# Sequence changes in a minibinder against 8-oxo-dGTP diphosphatase

The target was 8-oxo-dGTP diphosphatase from a Deltaproteobacteria bacterium.

Target sequence: MKTLVVTAGLIRDGSQRVLLAKRSEGRFKGCWEFPGGKLEEDESPEDCLRRELREELGVEVTVEGIEEAVWMPYGEFNLLLLLYRCELKAGEPRPLGCDGVRWFRPEELEGLEMPPADVEVARRLRNRWASAAG

Starting binder sequence: RRLTARERRRERRRRRGDGGDGGNDDDDYFYPPRDVYLTPEPLRRLLIYLIRERRRSGNPRRRRVLLRLIRILLKHFEEEARQ

A model of the two together, with the target as the first chain:
Amino acid sequence: MKTLVVTAGLIRDGSQRVLLAKRSEGRFKGCWEFPGGKLEEDESPEDCLRRELREELGVEVTVEGIEEAVWMPYGEFNLLLLLYRCELKAGEPRPLGCDGVRWFRPEELEGLEMPPADVEVARRLRNRWASAAG
Amino acid sequence: RRLTARERRRERRRRRGDGGDGGNDDDDYFYPPRDVYLTPEPLRRLLIYLIRERRRSGNPRRRRVLLRLIRILLKHFEEEARQ
Repeated sequence: MKTLVVTAGLIRDGSQRVLLAKRSEGRFKGCWEFPGGKLEEDESPEDCLRRELREELGVEVTVEGIEEAVWMPYGEFNLLLLLYRCELKAGEPRPLGCDGVRWFRPEELEGLEMPPADVEVARRLRNRWASAAG
Repeated sequence: RRLTARERRRERRRRRGDGGDGGNDDDDYFYPPRDVYLTPEPLRRLLIYLIRERRRSGNPRRRRVLLRLIRILLKHFEEEARQ
């Protein structure tokens, strides 16, 4: 069974919004997703994520640690999405490798067109944040 | 003149003869080519990395997420061994 590993960043601003990127091509073109990319052989997840965010958004981040993970069996392959908490260190996000970047409030994530794994990540994050505020 | 990570991945697919588009690449869905999937050895290294990260973490929530992920990978390897 083939496995695709994707690293993605959870990046928040001072208003507790999350940064998403609009996919420019492929199966989920036009969907919003947590920015990141595919893990390649011989690189750590953190190095992959730093590389992908620099290339896709033009930013440098501090990778703080894993925040969530989703395993999604698609039948012909498995997707493992690793979500890392990140802090912006330098640069303003720009759509260098995607069709757009945008900050979303947590409640805006419900109903947003996202790939299935990102939908599940968003659901878990929102539930966690609602419990913490409560 | 540097390509983005997505552009490089797309070019790698095309160079490897994934060329099912005949010069038309507006397909709304696209499965990743086989060369971007992790083979079993990189996945074993990822498992070891996750175990190490869990040992280092003092954050109870992060430890739970890591434990769940470790269990998923162990189950995956167990299932592959049965085949």

All structures and binding outcomes described here were computed, not measured.

(1) The first mutant of the starting binder was Tyr31His/Arg62Tyr. Tyr31 had no stable target contact, while Arg62, in helix 3, lay against target Gly65 and Ile66 and hydrogen-bonded to the latter's backbone. Predicted binding was reduced. No reliable complex emerged, possibly because tyrosine could not reproduce arginine's bond to the strand.

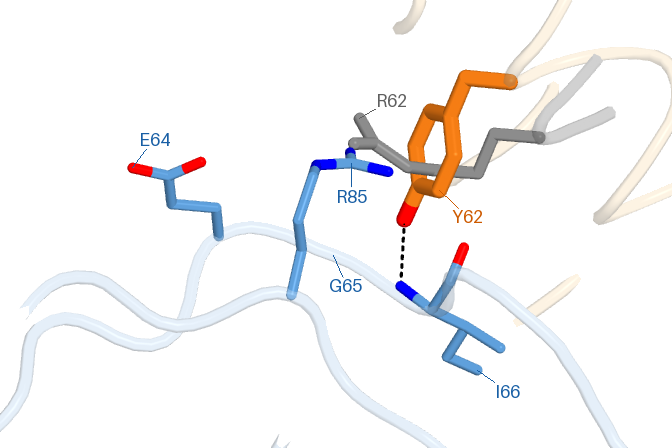
Arg62Tyr near target Gly65 and Ile66, with the old side chain gray, the new one orange and target residues blue. Only one of the repeated predictions is pictured each time, with dashes for its possible hydrogen bonds; only those that persist from model to model count as bonds in the text.

(2) Leu46Lys/Tyr49Phe altered helix 2, where Leu46 touched target Val5, and Tyr49 rested on target Pro45 and Glu46 and hydrogen-bonded to target Glu46 and Tyr84. The pair was predicted to be deleterious. Docking became uncertain; either a charge beside valine or the missing hydroxyl could have been responsible.

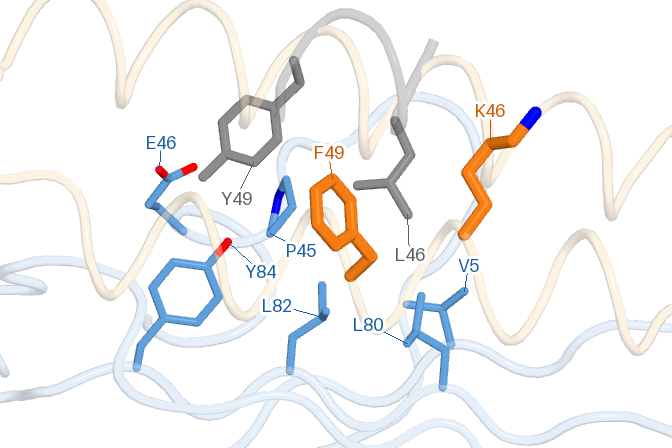
Leu46Lys/Tyr49Phe, overlaid on the earlier pose, with target Val5, Pro45, Glu46 and Tyr84.

(3) In Arg8Lys/Leu43Asp, the original arginine had no regular partner, and the leucine lay against target Thr3. The mutant was expected to reduce affinity. Its position was poorly defined, perhaps because a carboxylate is costly to shield from water at a packing site.

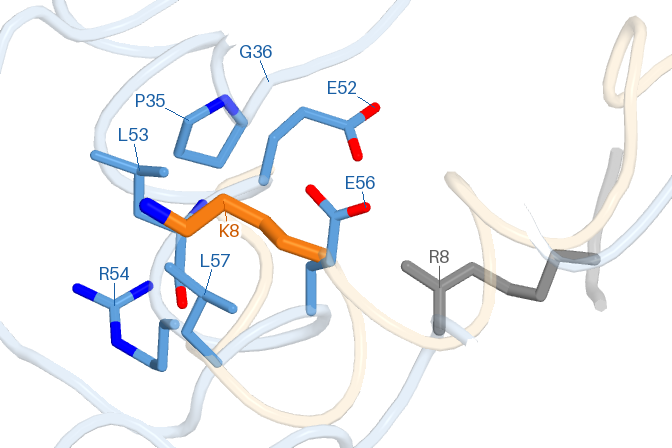
Arg8Lys, overlaid on the earlier pose, near target Glu52 and Glu56.

(4) Tyr29Phe removed the hydroxyl from a loop residue that leaned on target Arg27. It was predicted to be neutral, and the starting design remained the current lead. The binder shifted and Phe29 found no lasting partner, suggesting that this contact was dispensable.

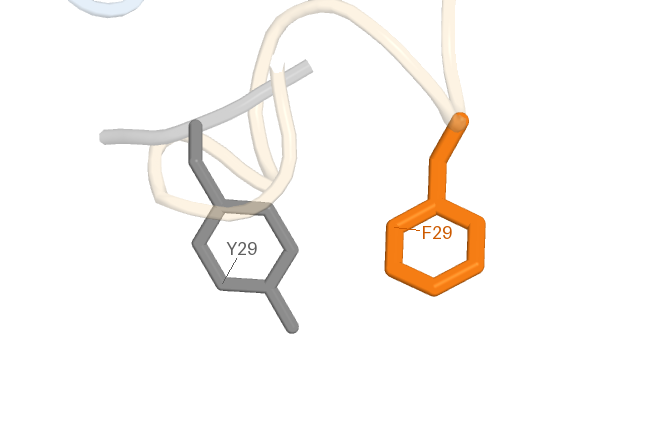
Tyr29Phe, with the old binder overlaid on the new pose and no target residue close enough to show.

(5) Arg9Asn/Leu43Val replaced an arginine near the like-charged target Arg51 and the leucine on target Thr3. Predicted binding fell. The complex could not be placed with confidence. Shortening residue 43 may have cost more than any relief of repulsion gained.

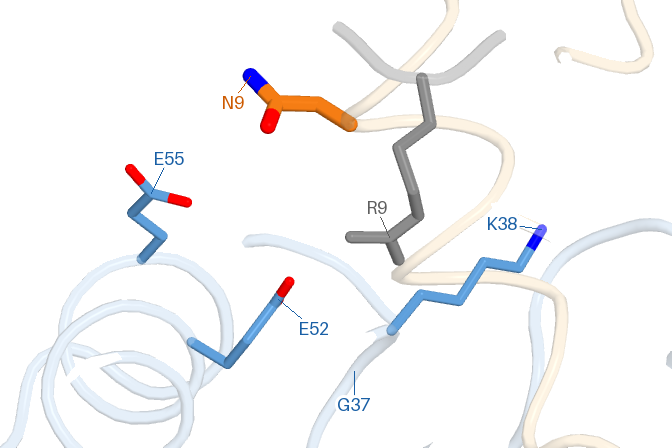
Arg9Asn, overlaid on the earlier pose, near target Lys38, Glu52 and Glu55.

(6) Arg45Lys/Leu46Lys changed a residue that grazed target Asp42 and its neighbor on target Val5. This combination was predicted to be deleterious. No dependable pose was found. Since the change at 45 was conservative and Lys46 also appeared in mutant 2, charge at a nonpolar contact was the likelier cause.

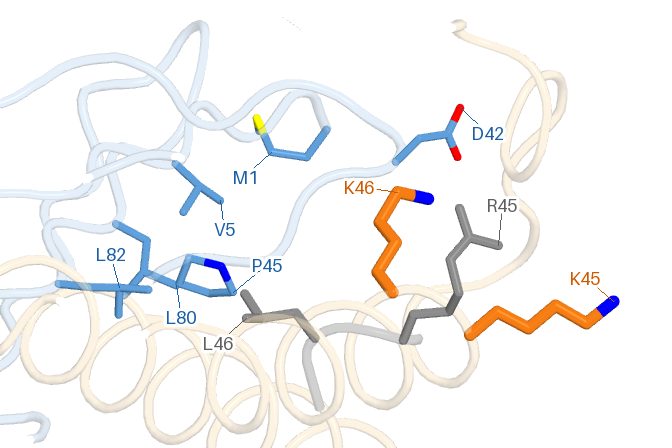
Arg45Lys/Leu46Lys, overlaid on the earlier pose, with target Val5, Asp42 and Pro45.

(7) Asp28Tyr/Pro32Tyr put rings in the long loop, where Asp28 had no steady contact and Pro32 brushed target Phe77. Predicted binding was essentially unchanged. Tyr28 met target Arg27, while Tyr32 remained free. As the binder moved, its Arg34 left the like-charged target Lys2 and its Leu69 lost target Leu82, so gains and losses may have cancelled.

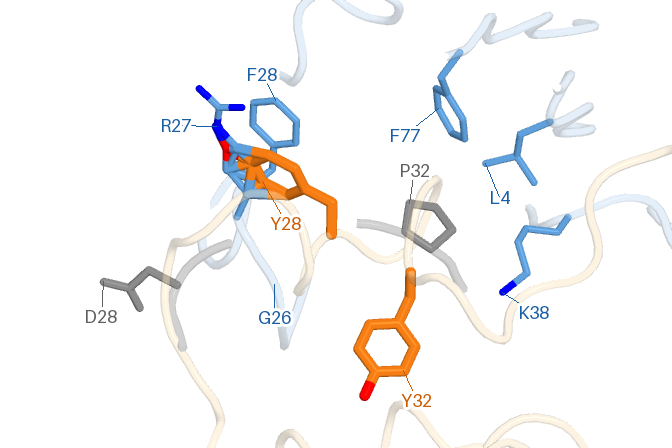
Asp28Tyr/Pro32Tyr with target Arg27 and Phe77.

(8) Pro32Ile/Leu66Val changed the same proline, at the edge of target Phe77, and a helix 3 leucine resting on target Ile66. The pair was expected to reduce affinity. The binding mode became uncertain. Because position 32 had tolerated tyrosine, suspicion fell on Val66, which is shorter than leucine and less suited to a helix.

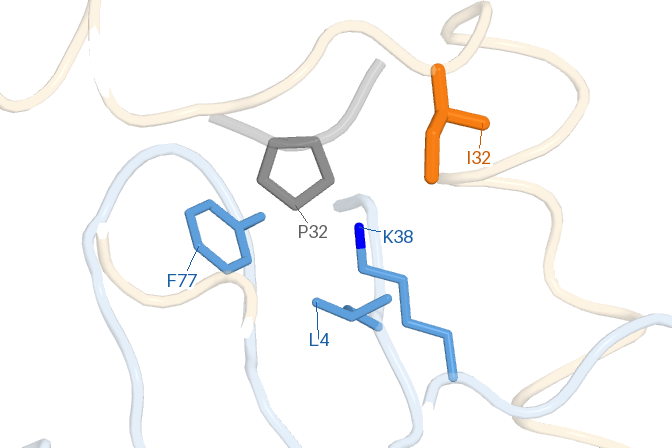
Pro32Ile, overlaid on the earlier pose, near target Leu4 and Phe77.

(9) In Tyr37Ile/Pro42Gln, the original tyrosine lay across target Lys2, Thr3, Leu4 and Phe77, and the proline touched target Glu41. Predicted binding was reduced. No credible arrangement resulted, plausibly because isoleucine could not cover the surface spanned by the ring.

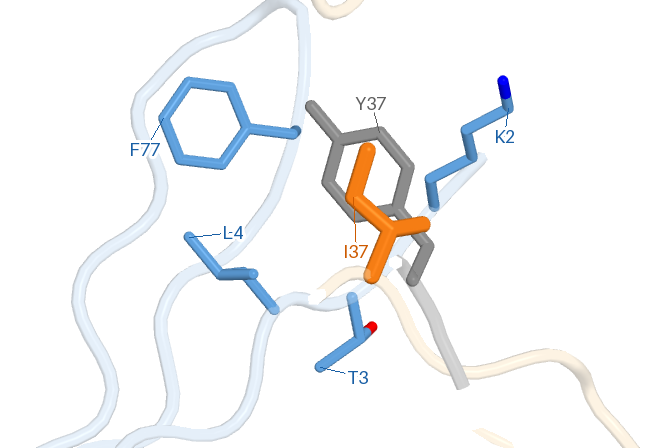
Tyr37Ile with target Lys2, Thr3, Leu4 and Phe77.

(10) Leu38Val/Leu69Trp altered two packing residues. Leu38 touched target Val5 and shared a backbone hydrogen bond with target Thr3, while Leu69 sat on target Ala69 and Leu82. The changes were predicted to be deleterious and left the pose in doubt. Valine may have been too short, or tryptophan too bulky against the sheet.

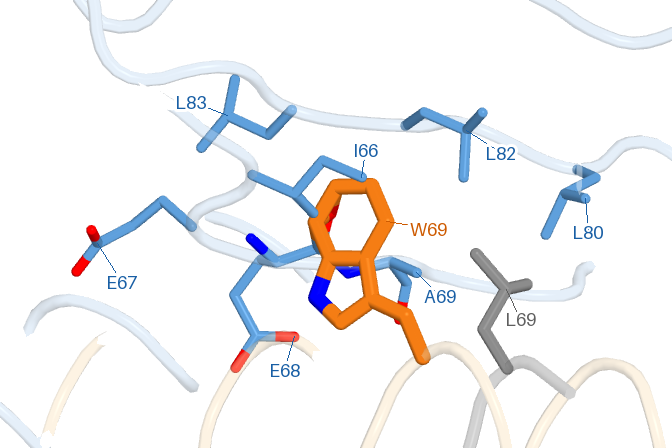
Leu69Trp with target Ala69, Leu80 and Leu82.

(11) Arg9Tyr/Pro32Ala removed the positive charge near target Arg51 and the proline that skimmed target Phe77. The prediction was neutral. Neither new residue held a contact in the shifted pose, and binder Arg34 again left target Lys2. Both positions appeared tolerant, which pointed further toward Val43 and Val66 as the liabilities in mutants 5 and 8.

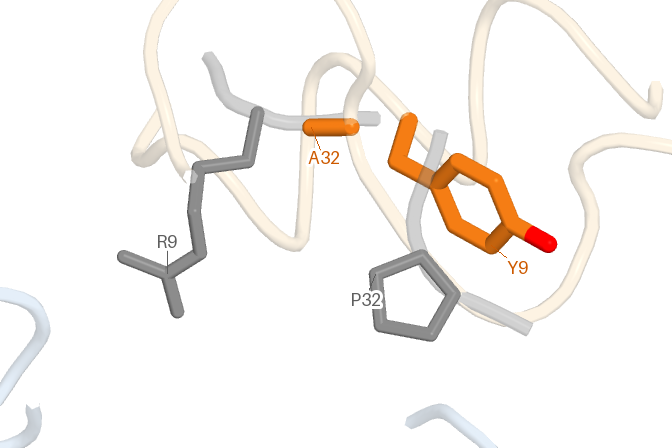
Arg9Tyr/Pro32Ala, with the old binder overlaid on the new pose and no target residue within drawing range.

(12) Ala5Arg/Tyr31Gly changed a helix 1 residue and a loop residue, neither in steady contact with the target. Predicted binding was improved, and this mutant became the current lead. Arg5 still had no partner, and Gly31 only brushed target Arg23 and Gly26. The binder shifted, parting its Arg34 from target Lys2, but neutral mutants had done that too, so the contacts did not explain the gain.

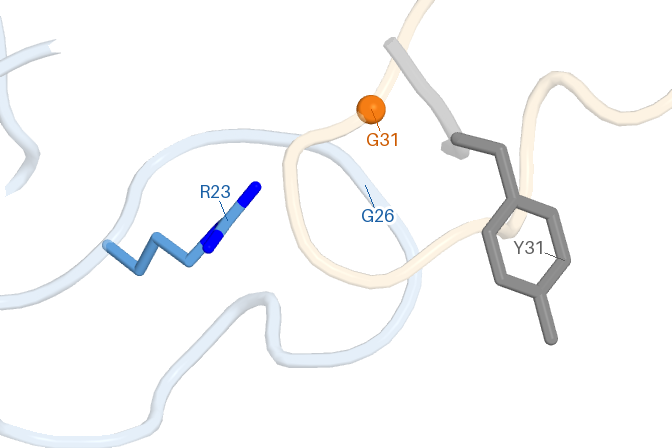
Tyr31Gly near target Arg23 and Gly26, with the old binder overlaid on the new pose.

(13) Glu7Asn/Glu53Phe removed two acids from the current lead. Glu7 had no regular partner, and Glu53 lay near the like-charged target Glu46. The pair was predicted to be strongly deleterious, and it gave no trustworthy complex. Relieving repulsion did not suffice; a large nonpolar ring may have fitted this polar site poorly.

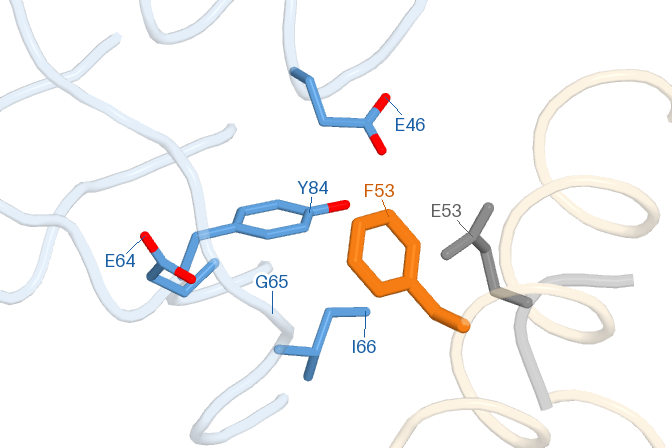
Glu53Phe with target Glu46, Ile66 and Tyr84.

(14) In Asp26Glu/Leu69Lys, the original aspartate grazed target Gly26, and the leucine covered target Ala69, Leu80 and Leu82. A large reduction in affinity was expected. The binder found no well-defined position, most likely because lysine brought a charge into a hydrophobic patch.

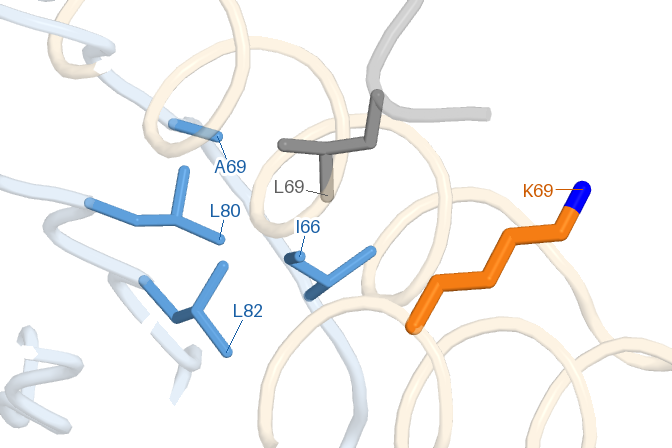
Leu69Lys, overlaid on the earlier pose, with target Ala69, Leu80 and Leu82.

(15) Tyr37Ile/Arg68Gln replaced the ring on target Lys2, Thr3, Leu4 and Phe77, together with a helix 3 arginine. Arg68 formed a salt bridge with target Glu68 and a hydrogen bond to the backbone of target Ala69, though it lay near target Arg124. Predicted binding was sharply reduced. Placement was unreliable, and loss of either the ring or the salt bridge could have accounted for it.

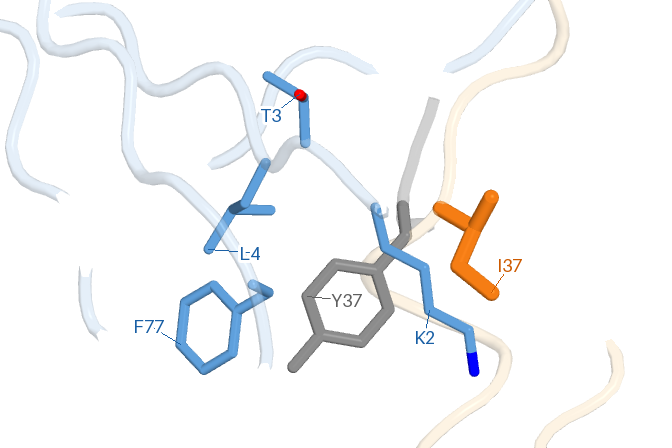
Tyr37Ile beside target Lys2, Thr3, Leu4 and Phe77.

(16) Val36Asp/Pro42Gln changed a loop valine resting on target Lys38 and the helix 2 proline on target Glu41. The pair was expected to enhance affinity greatly and became the current lead. In the adjusted pose, Asp36 kept the packing against target Lys38 and added a salt bridge, while Gln42 only grazed target Glu41. Charge pairing was the likely benefit, although it was not tested alone. The presence of Gln42 here also implicated Ile37 in mutant 9.

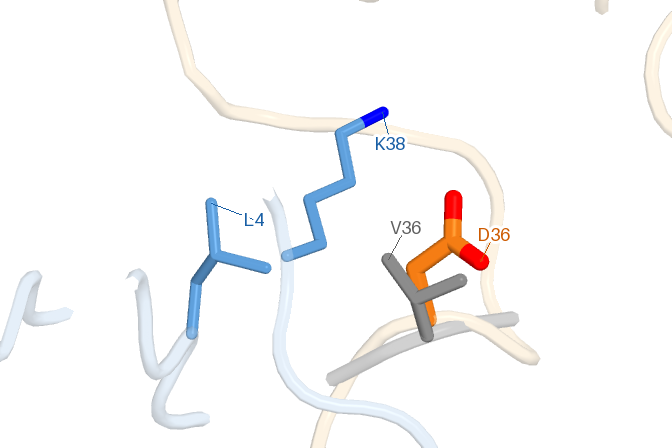
Val36Asp with target Leu4 and Lys38.

(17) Arg10Glu/Glu80Trp replaced an arginine with no lasting contact and a glutamate hydrogen-bonded to the backbone of target Met1. Predicted binding dropped steeply. Glu10 had no partner, and Trp80 merely brushed target Met1. The binder shifted, bringing its Leu43 and His76 onto that methionine, but Asp36, Tyr37 and Arg62 lost packing against target Lys38, Thr3 and Gly65, respectively. Losing the hydrogen bond may have unsettled the wider interface, though the charge reversal could also have contributed.

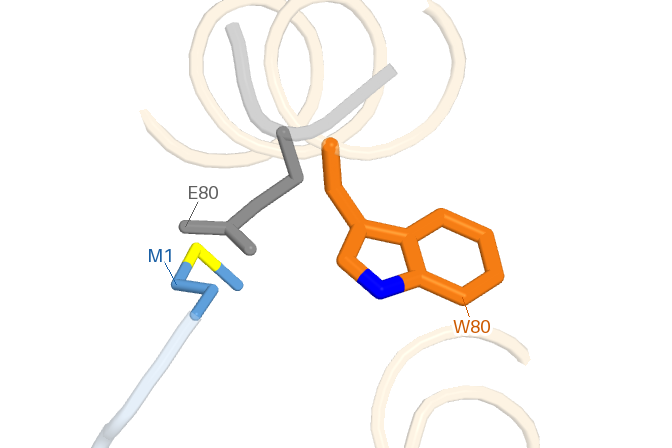
Glu80Trp beside target Met1.

(18) Leu69Ile moved the branch point of the side chain covering target Ala69, Leu80 and Leu82. This single change was predicted to be beneficial and gave the next current lead. Ile69 kept the same partners, but the binder resettled, so that its Leu46 reached target Leu39 and Pro45 and its Tyr49 reached target Ser44. The new shape probably let helix 2 seat more closely while preserving the hydrophobic patch.

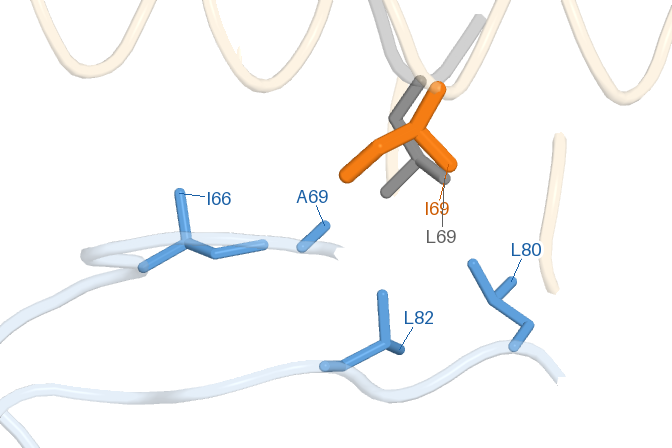
Leu69Ile with target Ile66, Ala69, Leu80 and Leu82.

(19) Leu46Ala/Arg68Leu changed the leucine now touching target Val5, Leu39 and Pro45, and the arginine bonded to target Glu68 and the backbone of target Ala69. The mutant was predicted to be highly deleterious. No convincing pose remained. Alanine presumably left a gap, and leucine could form neither of the polar bonds, but the two effects could not be separated.

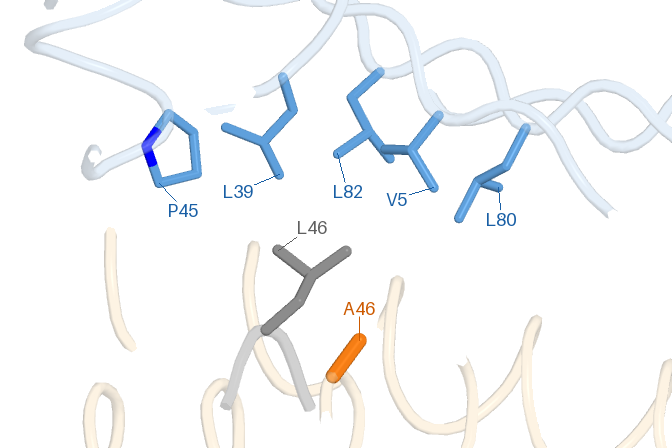
Leu46Ala with target Val5, Leu39 and Pro45.

The best design overall was mutant 18, which carried Ala5Arg/Tyr31Gly/Val36Asp/Pro42Gln/Leu69Ile. Its interface was modelled with confidence, and its predicted binding was far better than that of the starting binder.

Final binder sequence: RRLTRRERRRERRRRRGDGGDGGNDDDDYFGPPRDDYLTPEQLRRLLIYLIRERRRSGNPRRRRVLLRIIRILLKHFEEEARQ

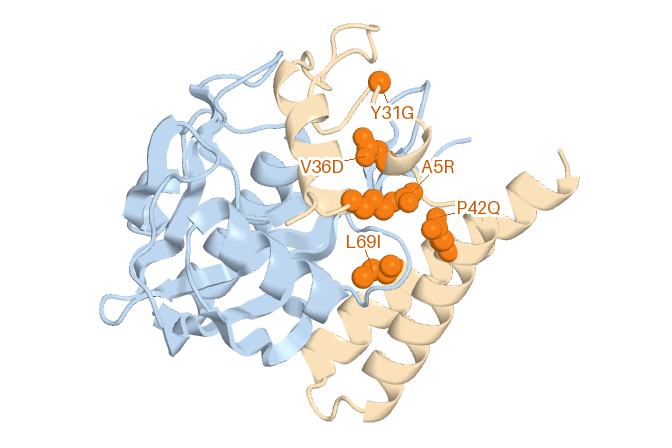
The final complex, with the target pale blue, the binder pale orange and side chains that differ from the start as orange spheres.

The predictions favored medium-sized aliphatic side chains against the target's sheet. Binder position 69 did best with isoleucine on target Ala69, Leu80 and Leu82, the only gain traced to a single change. Leucines at binder positions 38 and 46 covered target Val5, while those at 43 and 66 met target Thr3 and Ile66. An aromatic ring at binder position 37 suited the surface formed by target Lys2, Thr3, Leu4 and Phe77.

Around this core, the predictions favored matched polar groups on the binder: Asp36 against target Lys38, Arg68 against target Glu68, and backbone hydrogen bonds from Arg62 to target Ile66 and from Glu80 to target Met1. In the final model, binder Gln42 and Glu53 also hydrogen-bonded to target Glu41 and Tyr84, and binder Arg5, Arg6 and Arg9 paired with target glutamates, although the value of these contacts was not established.

The changes to avoid, as inferred from paired changes, were charges at binder positions 43, 46 or 69, shortened core leucines, tryptophan at 69, loss of the ring at 37 or the charge at 68, and aromatic replacements at 53, 62 or 80. Binder positions 9, 28, 29 and 32 accepted changes with little predicted effect.